The target was the ribosomal silencing factor RsfS from Gemmatimonadota.

Target sequence: MAERPPSPGESIARRAAALASDMKANDILVLDLRGVTDMTDFFVIASGTSDTHVRAVAEHIQAGLKDGGVSTTMTEGLTQGRWALLDYAHTVIHVFHPTLRQYYQLERLWGDATPVPLNTEATQGAR

Starting antibody Fv, numbered sequentially along each chain: VH: EVQLQESGAELMKPGASVKISCKATGYVQRLAIVEWIKQRPGHSLEWIGEIFPKFNRPYYNEKVKGKVTFTADASSNTAYMQLSSLTSEDSAVYYCARREEDETYWGQGTTLTVSS VL: DIELTQSPATLSVTPGDSVSLSCRASQSVSNYLHWYQQKSHESPRLLIKYASTLDSGIPSRFSGSGSGTDFTLSINSVETEDFGVYFCQQVYGSPSTFGGGTKLDIK

Predicted structure:
Amino acid sequence: MAERPPSPGESIARRAAALASDMKANDILVLDLRGVTDMTDFFVIASGTSDTHVRAVAEHIQAGLKDGGVSTTMTEGLTQGRWALLDYAHTVIHVFHPTLRQYYQLERLWGDATPVPLNTEATQGAR
Amino acid sequence: EVQLQESGAELMKPGASVKISCKATGYVQRLAIVEWIKQRPGHSLEWIGEIFPKFNRPYYNEKVKGKVTFTADASSNTAYMQLSSLTSEDSAVYYCARREEDETYWGQGTTLTVSS
Amino acid sequence: DIELTQSPATLSVTPGDSVSLSCRASQSVSNYLHWYQQKSHESPRLLIKYASTLDSGIPSRFSGSGSGTDFTLSINSVETEDFGVYFCQQVYGSPSTFGGGTKLDIK
Repeated sequence: MAERPPSPGESIARRAAALASDMKANDILVLDLRGVTDMTDFFVIASGTSDTHVRAVAEHIQAGLKDGGVSTTMTEGLTQGRWALLDYAHTVIHVFHPTLRQYYQLERLWGDATPVPLNTEATQGAR
Repeated sequence: EVQLQESGAELMKPGASVKISCKATGYVQRLAIVEWIKQRPGHSLEWIGEIFPKFNRPYYNEKVKGKVTFTADASSNTAYMQLSSLTSEDSAVYYCARREEDETYWGQGTTLTVSS
Repeated sequence: DIELTQSPATLSVTPGDSVSLSCRASQSVSNYLHWYQQKSHESPRLLIKYASTLDSGIPSRFSGSGSGTDFTLSINSVETEDFGVYFCQQVYGSPSTFGGGTKLDIK
């Protein structure tokens, strides 16, 4: 099956993953949801190490995307730092406290989605 | 602080379908997972599956695929479970459980009786 | 599926006794194991989350320990209100599963 053409959602997702890596987030994953659901095109999923770290990662992503001219349409859970969600319409970003990453296992709920290859040496080596 | 109210008890004929609701009220968080659990009389609890209401995305225990359908209306904080092609094996109490961060809330249970 | 085996199936005690209930998983679930109490005709009540954390409002006579595959719920000085069935639940794997339960009878 042919690769989907590039989209603004993919650009946002890749930049968000890089920003999460800058903040030393763990287990960073990007999922391509095109053809799986119409609700959004990409997920970015990452883990912090604490509620404070989850909030810091999410705020860094939000600030970095805003510097690039991209503003969120909605945020949830940012203050509590347990499950922070940043909605950019074509991309939705999830930053979890590590306990909740394992509990919710969103990547398994979307197990038919295609992972977007990232620079695994940079992101996975930061674990 | 969060209370879950399930729809009332149902007496159904074999082959019918039923839709059970689970409405959350109180200090409800927008990010939640709603789980459904079955308990037949004298048996342990059986996890049926869950739904992520924000995306209306269900995940089913393989053992119940084809039997149940989950939906959710996130704006009204209500989750639904439909059971189809009812048999006597579906007679049970059905609980919904809502997970919000580290907290889990349980509904009161909906008793389903399927008799010919 | 991750199987949870609870023992004993039934335990009869006198109020004031201390007891331990066992839950064994067929594979590691790390600390993603919860304990519930269910009284007749009631919804399950969460007692212990993540193996050892007491849920809000649960008496301190309840405690949980263990990780990986072997978990214990302890009740120090059982009270008459403690009778019922106790279930463990793993929330590590998919599907989530429950143990078969331990019935605590008060003599």

Nothing was measured experimentally; all structures and binding effects were computational predictions.

## Mutant 1: heavy L31I, F55W and R57D

Following heavy L31I, F55W and R57D, the complex was predicted to be far less stable. Heavy L31 had rested against target E76, W83 and L85, and heavy F55 against target M39, F43, V92 and W110. Heavy R57 had hydrogen-bonded to the target L109 backbone and paired with target D112, which an aspartate might repel. The mutant could not be placed reliably, and no single mutation could be blamed.

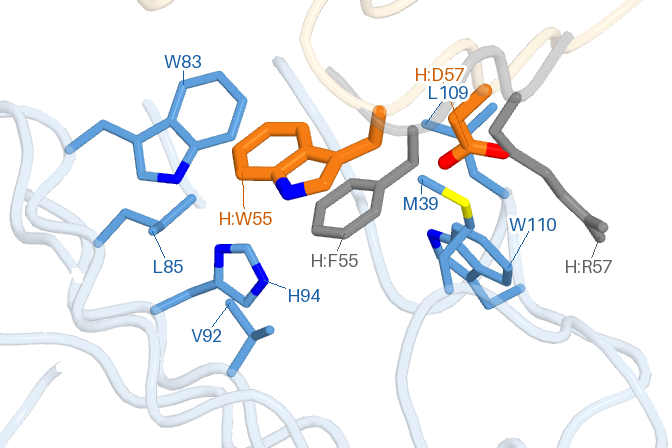
Heavy F55W and R57D overlaid on the earlier pose near target M39, L109 and W110, with old side chains gray, new ones orange and target residues blue. These views use one predicted model apiece and draw its polar contacts as dashes; the text goes by what most predictions agree on, which may be fewer bonds.

## Mutant 2: heavy Y59V

Heavy Y59V, in CDR-H2, was expected to raise affinity. Valine kept the tyrosine's contact with target L109. Elsewhere, heavy E101 gained a salt bridge to target R82 and heavy F55 reached target H94, while a few contacts lapsed. The benefit may have been indirect. This became the working design.

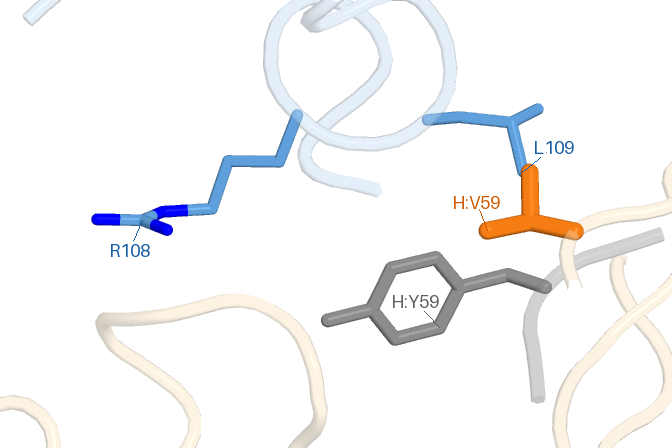
Heavy Y59V beside target R108 and L109.

## Mutant 3: heavy E101Y

Heavy E101Y, in CDR-H3, weakened predicted binding. Tyrosine preserved the backbone hydrogen bond to target Y104 and lay against target R82, L100 and Y104, but gave up the salt bridge to R82. In this setting, the added packing apparently did not repay that loss.

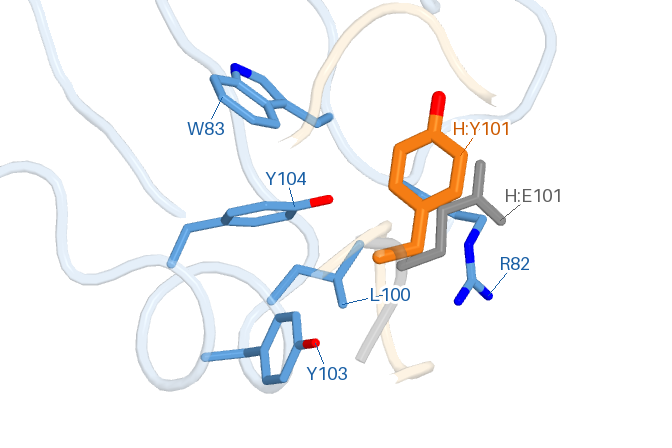
Heavy E101Y among target R82, L100 and Y104.

## Mutant 4: heavy I33F

Heavy I33F, in CDR-H1, placed below the working design in the predictions. Isoleucine had touched target Y104, and the larger ring also reached target W83 and L109. That looked a good hydrophobic match, although heavy K54 lost a salt bridge to target E76. The contacts did not clearly explain the decline.

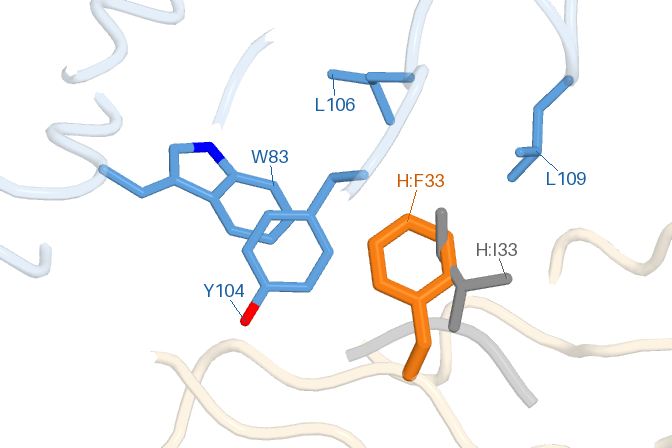
Heavy I33F with target W83, Y104, L106 and L109.

## Mutant 5: heavy F52Y, heavy D102M and light V91L

With heavy F52Y, heavy D102M and light V91L, modelled binding dropped sharply. Heavy F52 had nestled against target W83, L106 and L109, heavy D102 had paired with target R82, and the light V91 backbone had hydrogen-bonded to target Q105. No dependable binding geometry emerged. A hydroxyl in a greasy patch, the lost charge or crowding could each have contributed.

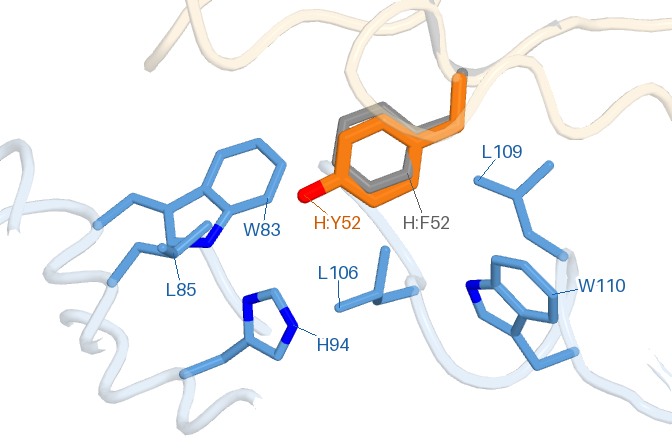
Heavy F52Y near target W83, L106 and L109.

## Mutant 6: heavy D102L

Following heavy D102L, the computed complex was less stable. Leucine traded the salt bridge with target R82 for contact with target T99 and L100, and the pairing of heavy K54 with target E76 also disappeared. Nonpolar contact seemed a poor substitute for charge at this CDR-H3 position.

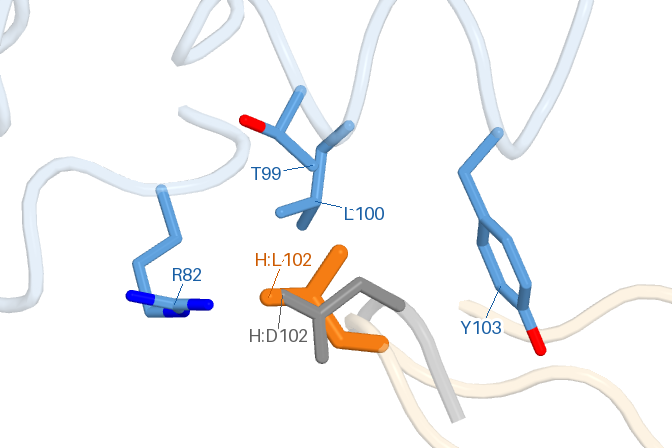
Heavy D102L near target R82, T99 and L100.

## Mutant 7: heavy F55Y

Heavy F55Y was expected to lower affinity greatly. The CDR-H2 ring stayed against target M39, F43, H94 and W110 but lost target L85 and V92, and heavy K54 again parted from target E76. As this design sat, the hydroxyl may have kept the ring from settling into the hydrophobic pocket.

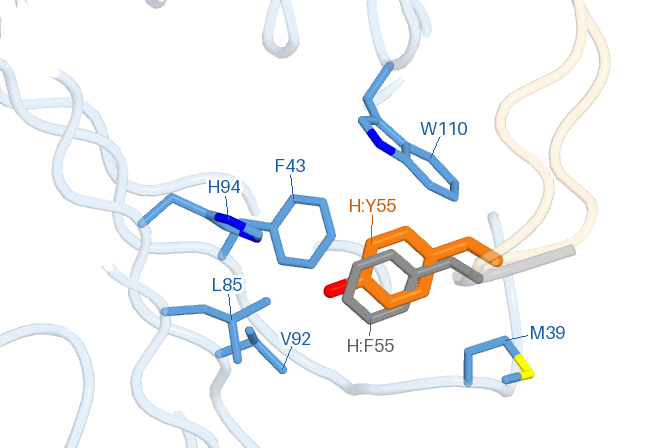
Heavy F55Y among target M39, F43, L85, V92, H94 and W110.

## Mutant 8: heavy D102Y

Heavy D102Y weakened binding in the model. Tyrosine hydrogen-bonded to target T99 and leaned on target L100, but like leucine it forfeited the salt bridge to target R82. Even a new polar contact apparently could not replace the ion pair.

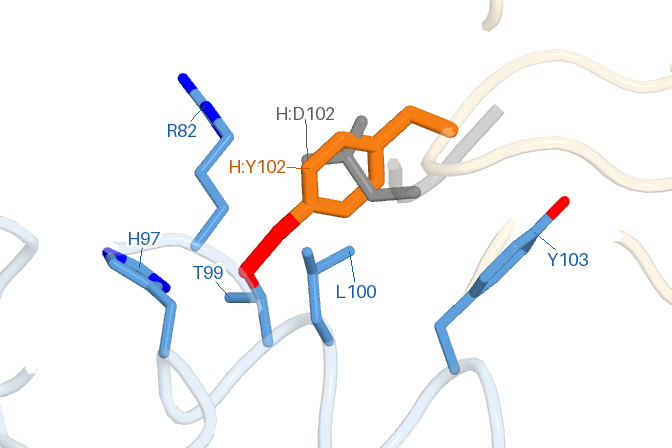
Heavy D102Y beside target R82, T99 and L100.

## Mutant 9: light G93S

Light G93S, in CDR-L3, ranked below the working design in predicted binding. Both residues only grazed target R108. However, heavy R99 lost its hydrogen bond to the target Y103 backbone, and heavy E101 its salt bridge to target R82. Replacing a flexible glycine may have shifted the neighboring loops.

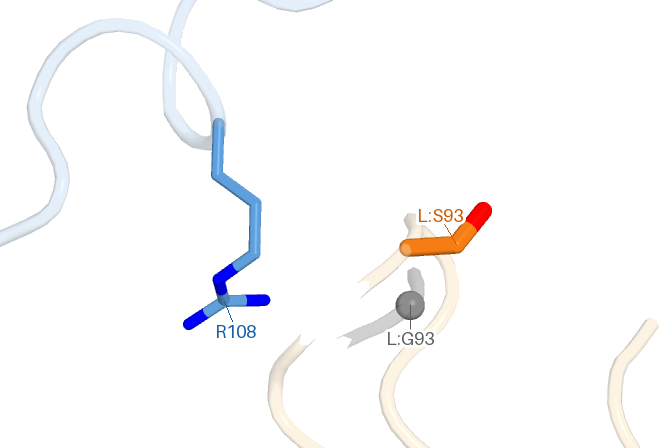
Light G93S next to target R108.

## Mutant 10: heavy R30T, I33F and E101Y

With heavy R30T, I33F and E101Y together, modelled binding rose sharply. In CDR-H1, heavy T30 replaced the arginine's salt bridge to target E76 with a hydrogen bond. Heavy F33 spread from target Y104 onto W83, L106 and L109. Heavy Y101 gave up target R82 but met target W83 and L100, keeping its backbone bond to Y104. Heavy R99 also gained contact with target Y104, and light Y32 bonded to the target T99 backbone.

I33F and E101Y had each fared worse alone, so the mutations seemed to cooperate, perhaps by enclosing target W83 between two rings. R30T was never tested separately, leaving its share unknown. All three were carried into the new working design.

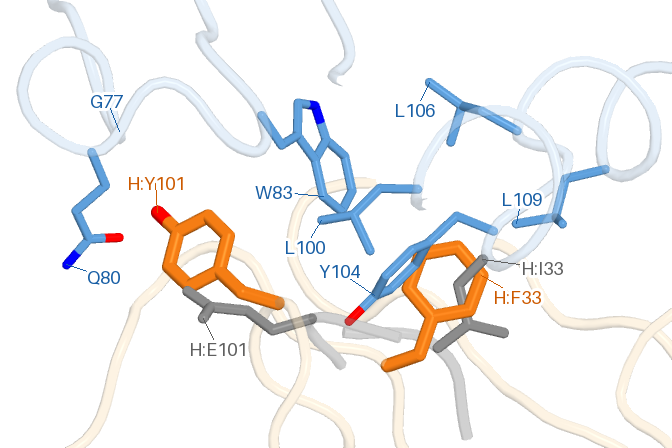
Heavy E101Y and I33F around target W83, L100, Y104, L106 and L109.

## Mutant 11: heavy F55Y

Following heavy F55Y on this new background, the predicted complex was about equally stable. Tyrosine retained target M39, F43 and W110 and again lost V92. This time the phenylalanine had no contact with target L85 to surrender, which may partly explain the milder result. The mutation was not kept.

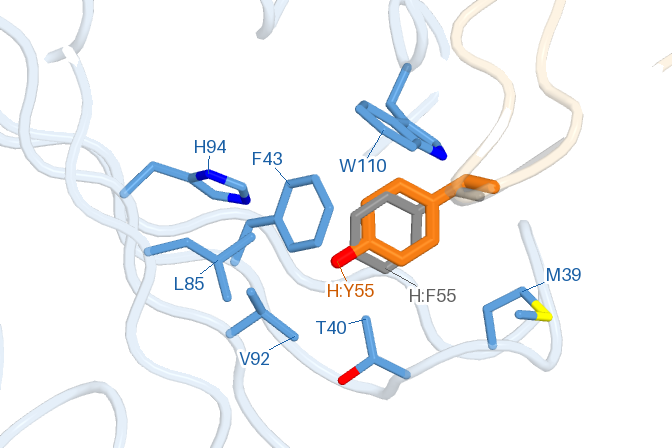
Heavy F55Y with target M39, F43, V92 and W110.

## Mutant 12: heavy E100L

Heavy E100L, in CDR-H3, was expected to lower affinity substantially. Glutamate had only skimmed target Y104, whereas leucine pressed against target W83. Meanwhile heavy Y101 moved from W83 to R82, and heavy R99 exchanged packing against target Y104 for a backbone hydrogen bond. Leucine may have displaced a better partner for the tryptophan.

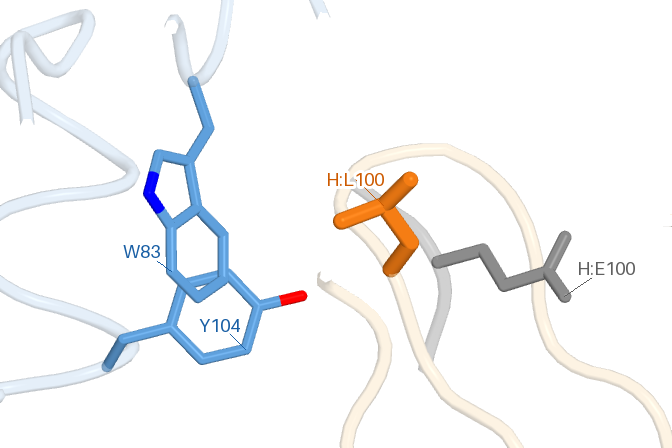
Heavy E100L near target W83 and Y104.

## Mutant 13: heavy F33Y, heavy Y101F and light S94R

Heavy F33Y, heavy Y101F and light S94R greatly weakened predicted binding. Heavy Y33 touched target Y103 and Y104 but lost W83, L106 and L109. Heavy F101 kept the tyrosine's contacts and added target Q80 and R82. Light R94 bonded to the target Y103 backbone, but brought a positive charge close to target R108, which serine had simply touched. Lost packing and repulsion were both plausible causes that could not be separated.

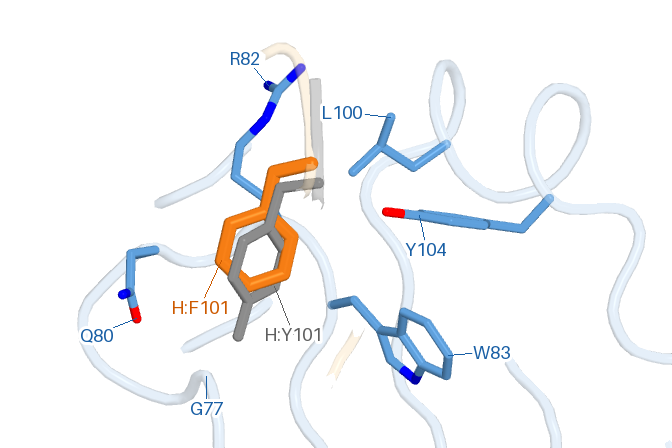
Heavy Y101F among target Q80, R82, W83, L100 and Y104.

## Mutant 14: heavy V59Y

Heavy V59Y placed above the working design in the predictions. Valine by now scarcely reached target L109, while the restored tyrosine lay against both R108 and L109. Since the opposite mutation had helped earlier, the preferred size probably depended on how the rest of the antibody sat. This became the working design.

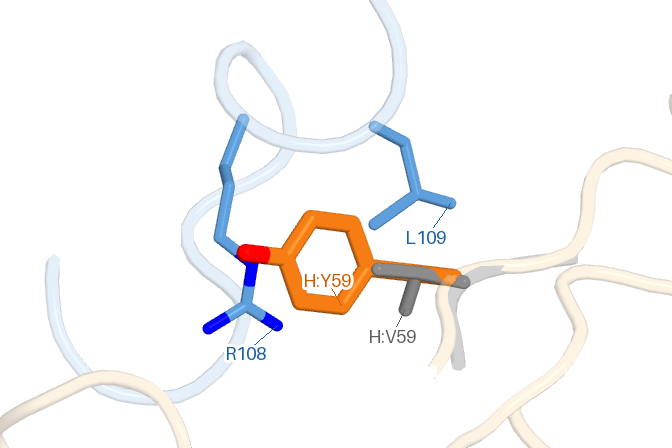
Heavy V59Y alongside target R108 and L109.

## Mutant 15: heavy R99Y

With heavy R99Y, in CDR-H3, modelled binding fell steeply. Arginine had hydrogen-bonded to the target Y103 backbone and lain along Y103 and Y104; tyrosine kept only the packing against Y103. Light Y32 lost its hold on Y103 and the T99 backbone, and light H34 its bond to Y103. The long, flexible arginine seemed to support a network spanning both chains.

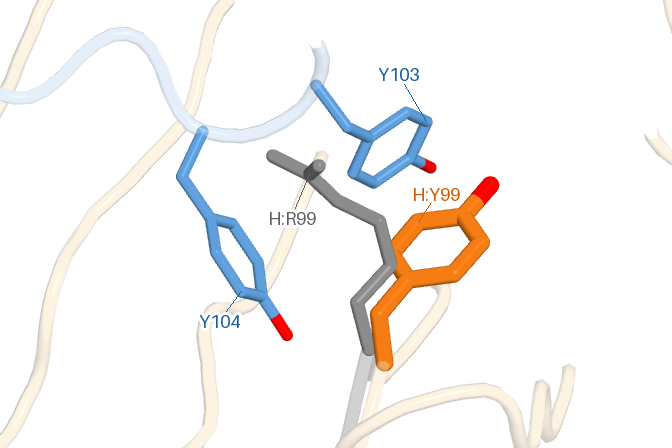
Heavy R99Y beside target Y103 and Y104.

## Mutant 16: heavy D102N

Following heavy D102N, the complex was predicted to be much less stable. Asparagine, similar in size but neutral, lost the salt bridge and only brushed target R82 and L100. The bond from light H34 to target Y103 also vanished. Together with the leucine and tyrosine results, this suggested that the negative charge itself mattered.

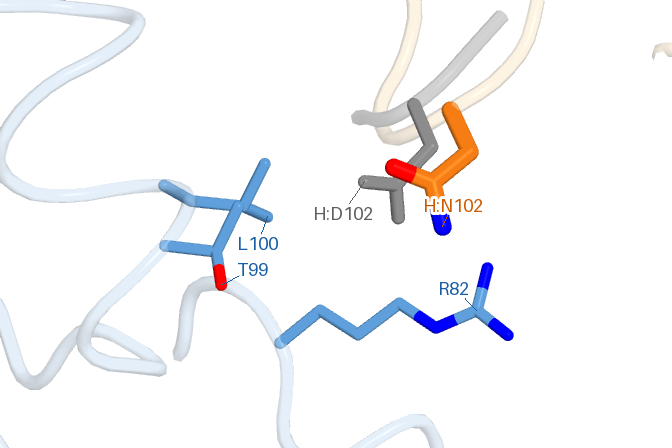
Heavy D102N near target R82, T99 and L100.

## The final design and what the target favored

Mutant 14 was the best overall, with far better predicted binding than the start and a confidently modelled interface. It carried heavy R30T, I33F and E101Y, with heavy position 59 back at tyrosine.

Final sequences: VH: EVQLQESGAELMKPGASVKISCKATGYVQTLAFVEWIKQRPGHSLEWIGEIFPKFNRPYYNEKVKGKVTFTADASSNTAYMQLSSLTSEDSAVYYCARREYDETYWGQGTTLTVSS VL: DIELTQSPATLSVTPGDSVSLSCRASQSVSNYLHWYQQKSHESPRLLIKYASTLDSGIPSRFSGSGSGTDFTLSINSVETEDFGVYFCQQVYGSPSTFGGGTKLDIK

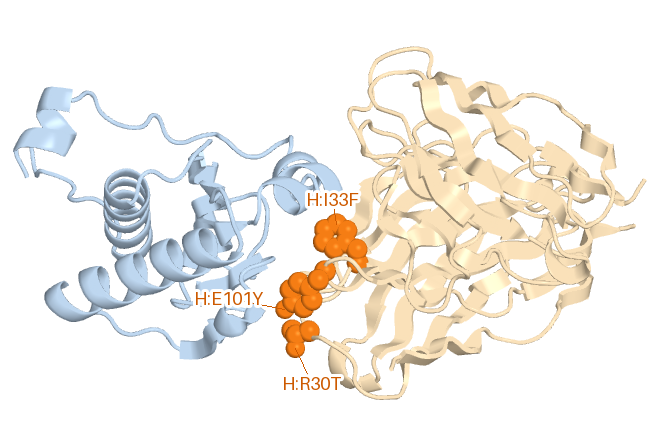
The whole final complex, with the target pale blue, the binder pale orange and side chains that differ from the start as orange spheres.

The predictions favored an aromatic core over target W83, L100, Y104, L106 and L109, supplied by heavy F33, F52 and Y101. The rings at 33 and 101 helped only when introduced together and alongside T30. Heavy F55 suited the hydrophobic pocket of target M39, F43, V92 and W110, and heavy Y59 covered target R108 and L109 in the final setting.

Around that core, they favored a negative charge at heavy 102 for target R82 and an arginine at heavy 99 for target Y103 and Y104, with light Y32 and H34 also holding Y103. The final model further paired heavy R57 with target D112 and heavy E50 with target R108.

The predictions argued against neutralizing heavy D102, putting tyrosine at heavy 99 or leucine at heavy 100, and replacing light G93 with serine. A hydroxyl on heavy F55 was neutral at best. Hydroxyls on heavy F33 or F52, and like charges facing target R108 or D112, appeared only in unfavorable combinations and so remained suspect. Extra contacts seldom made up for disturbing an existing charge pair or hydrogen-bond network.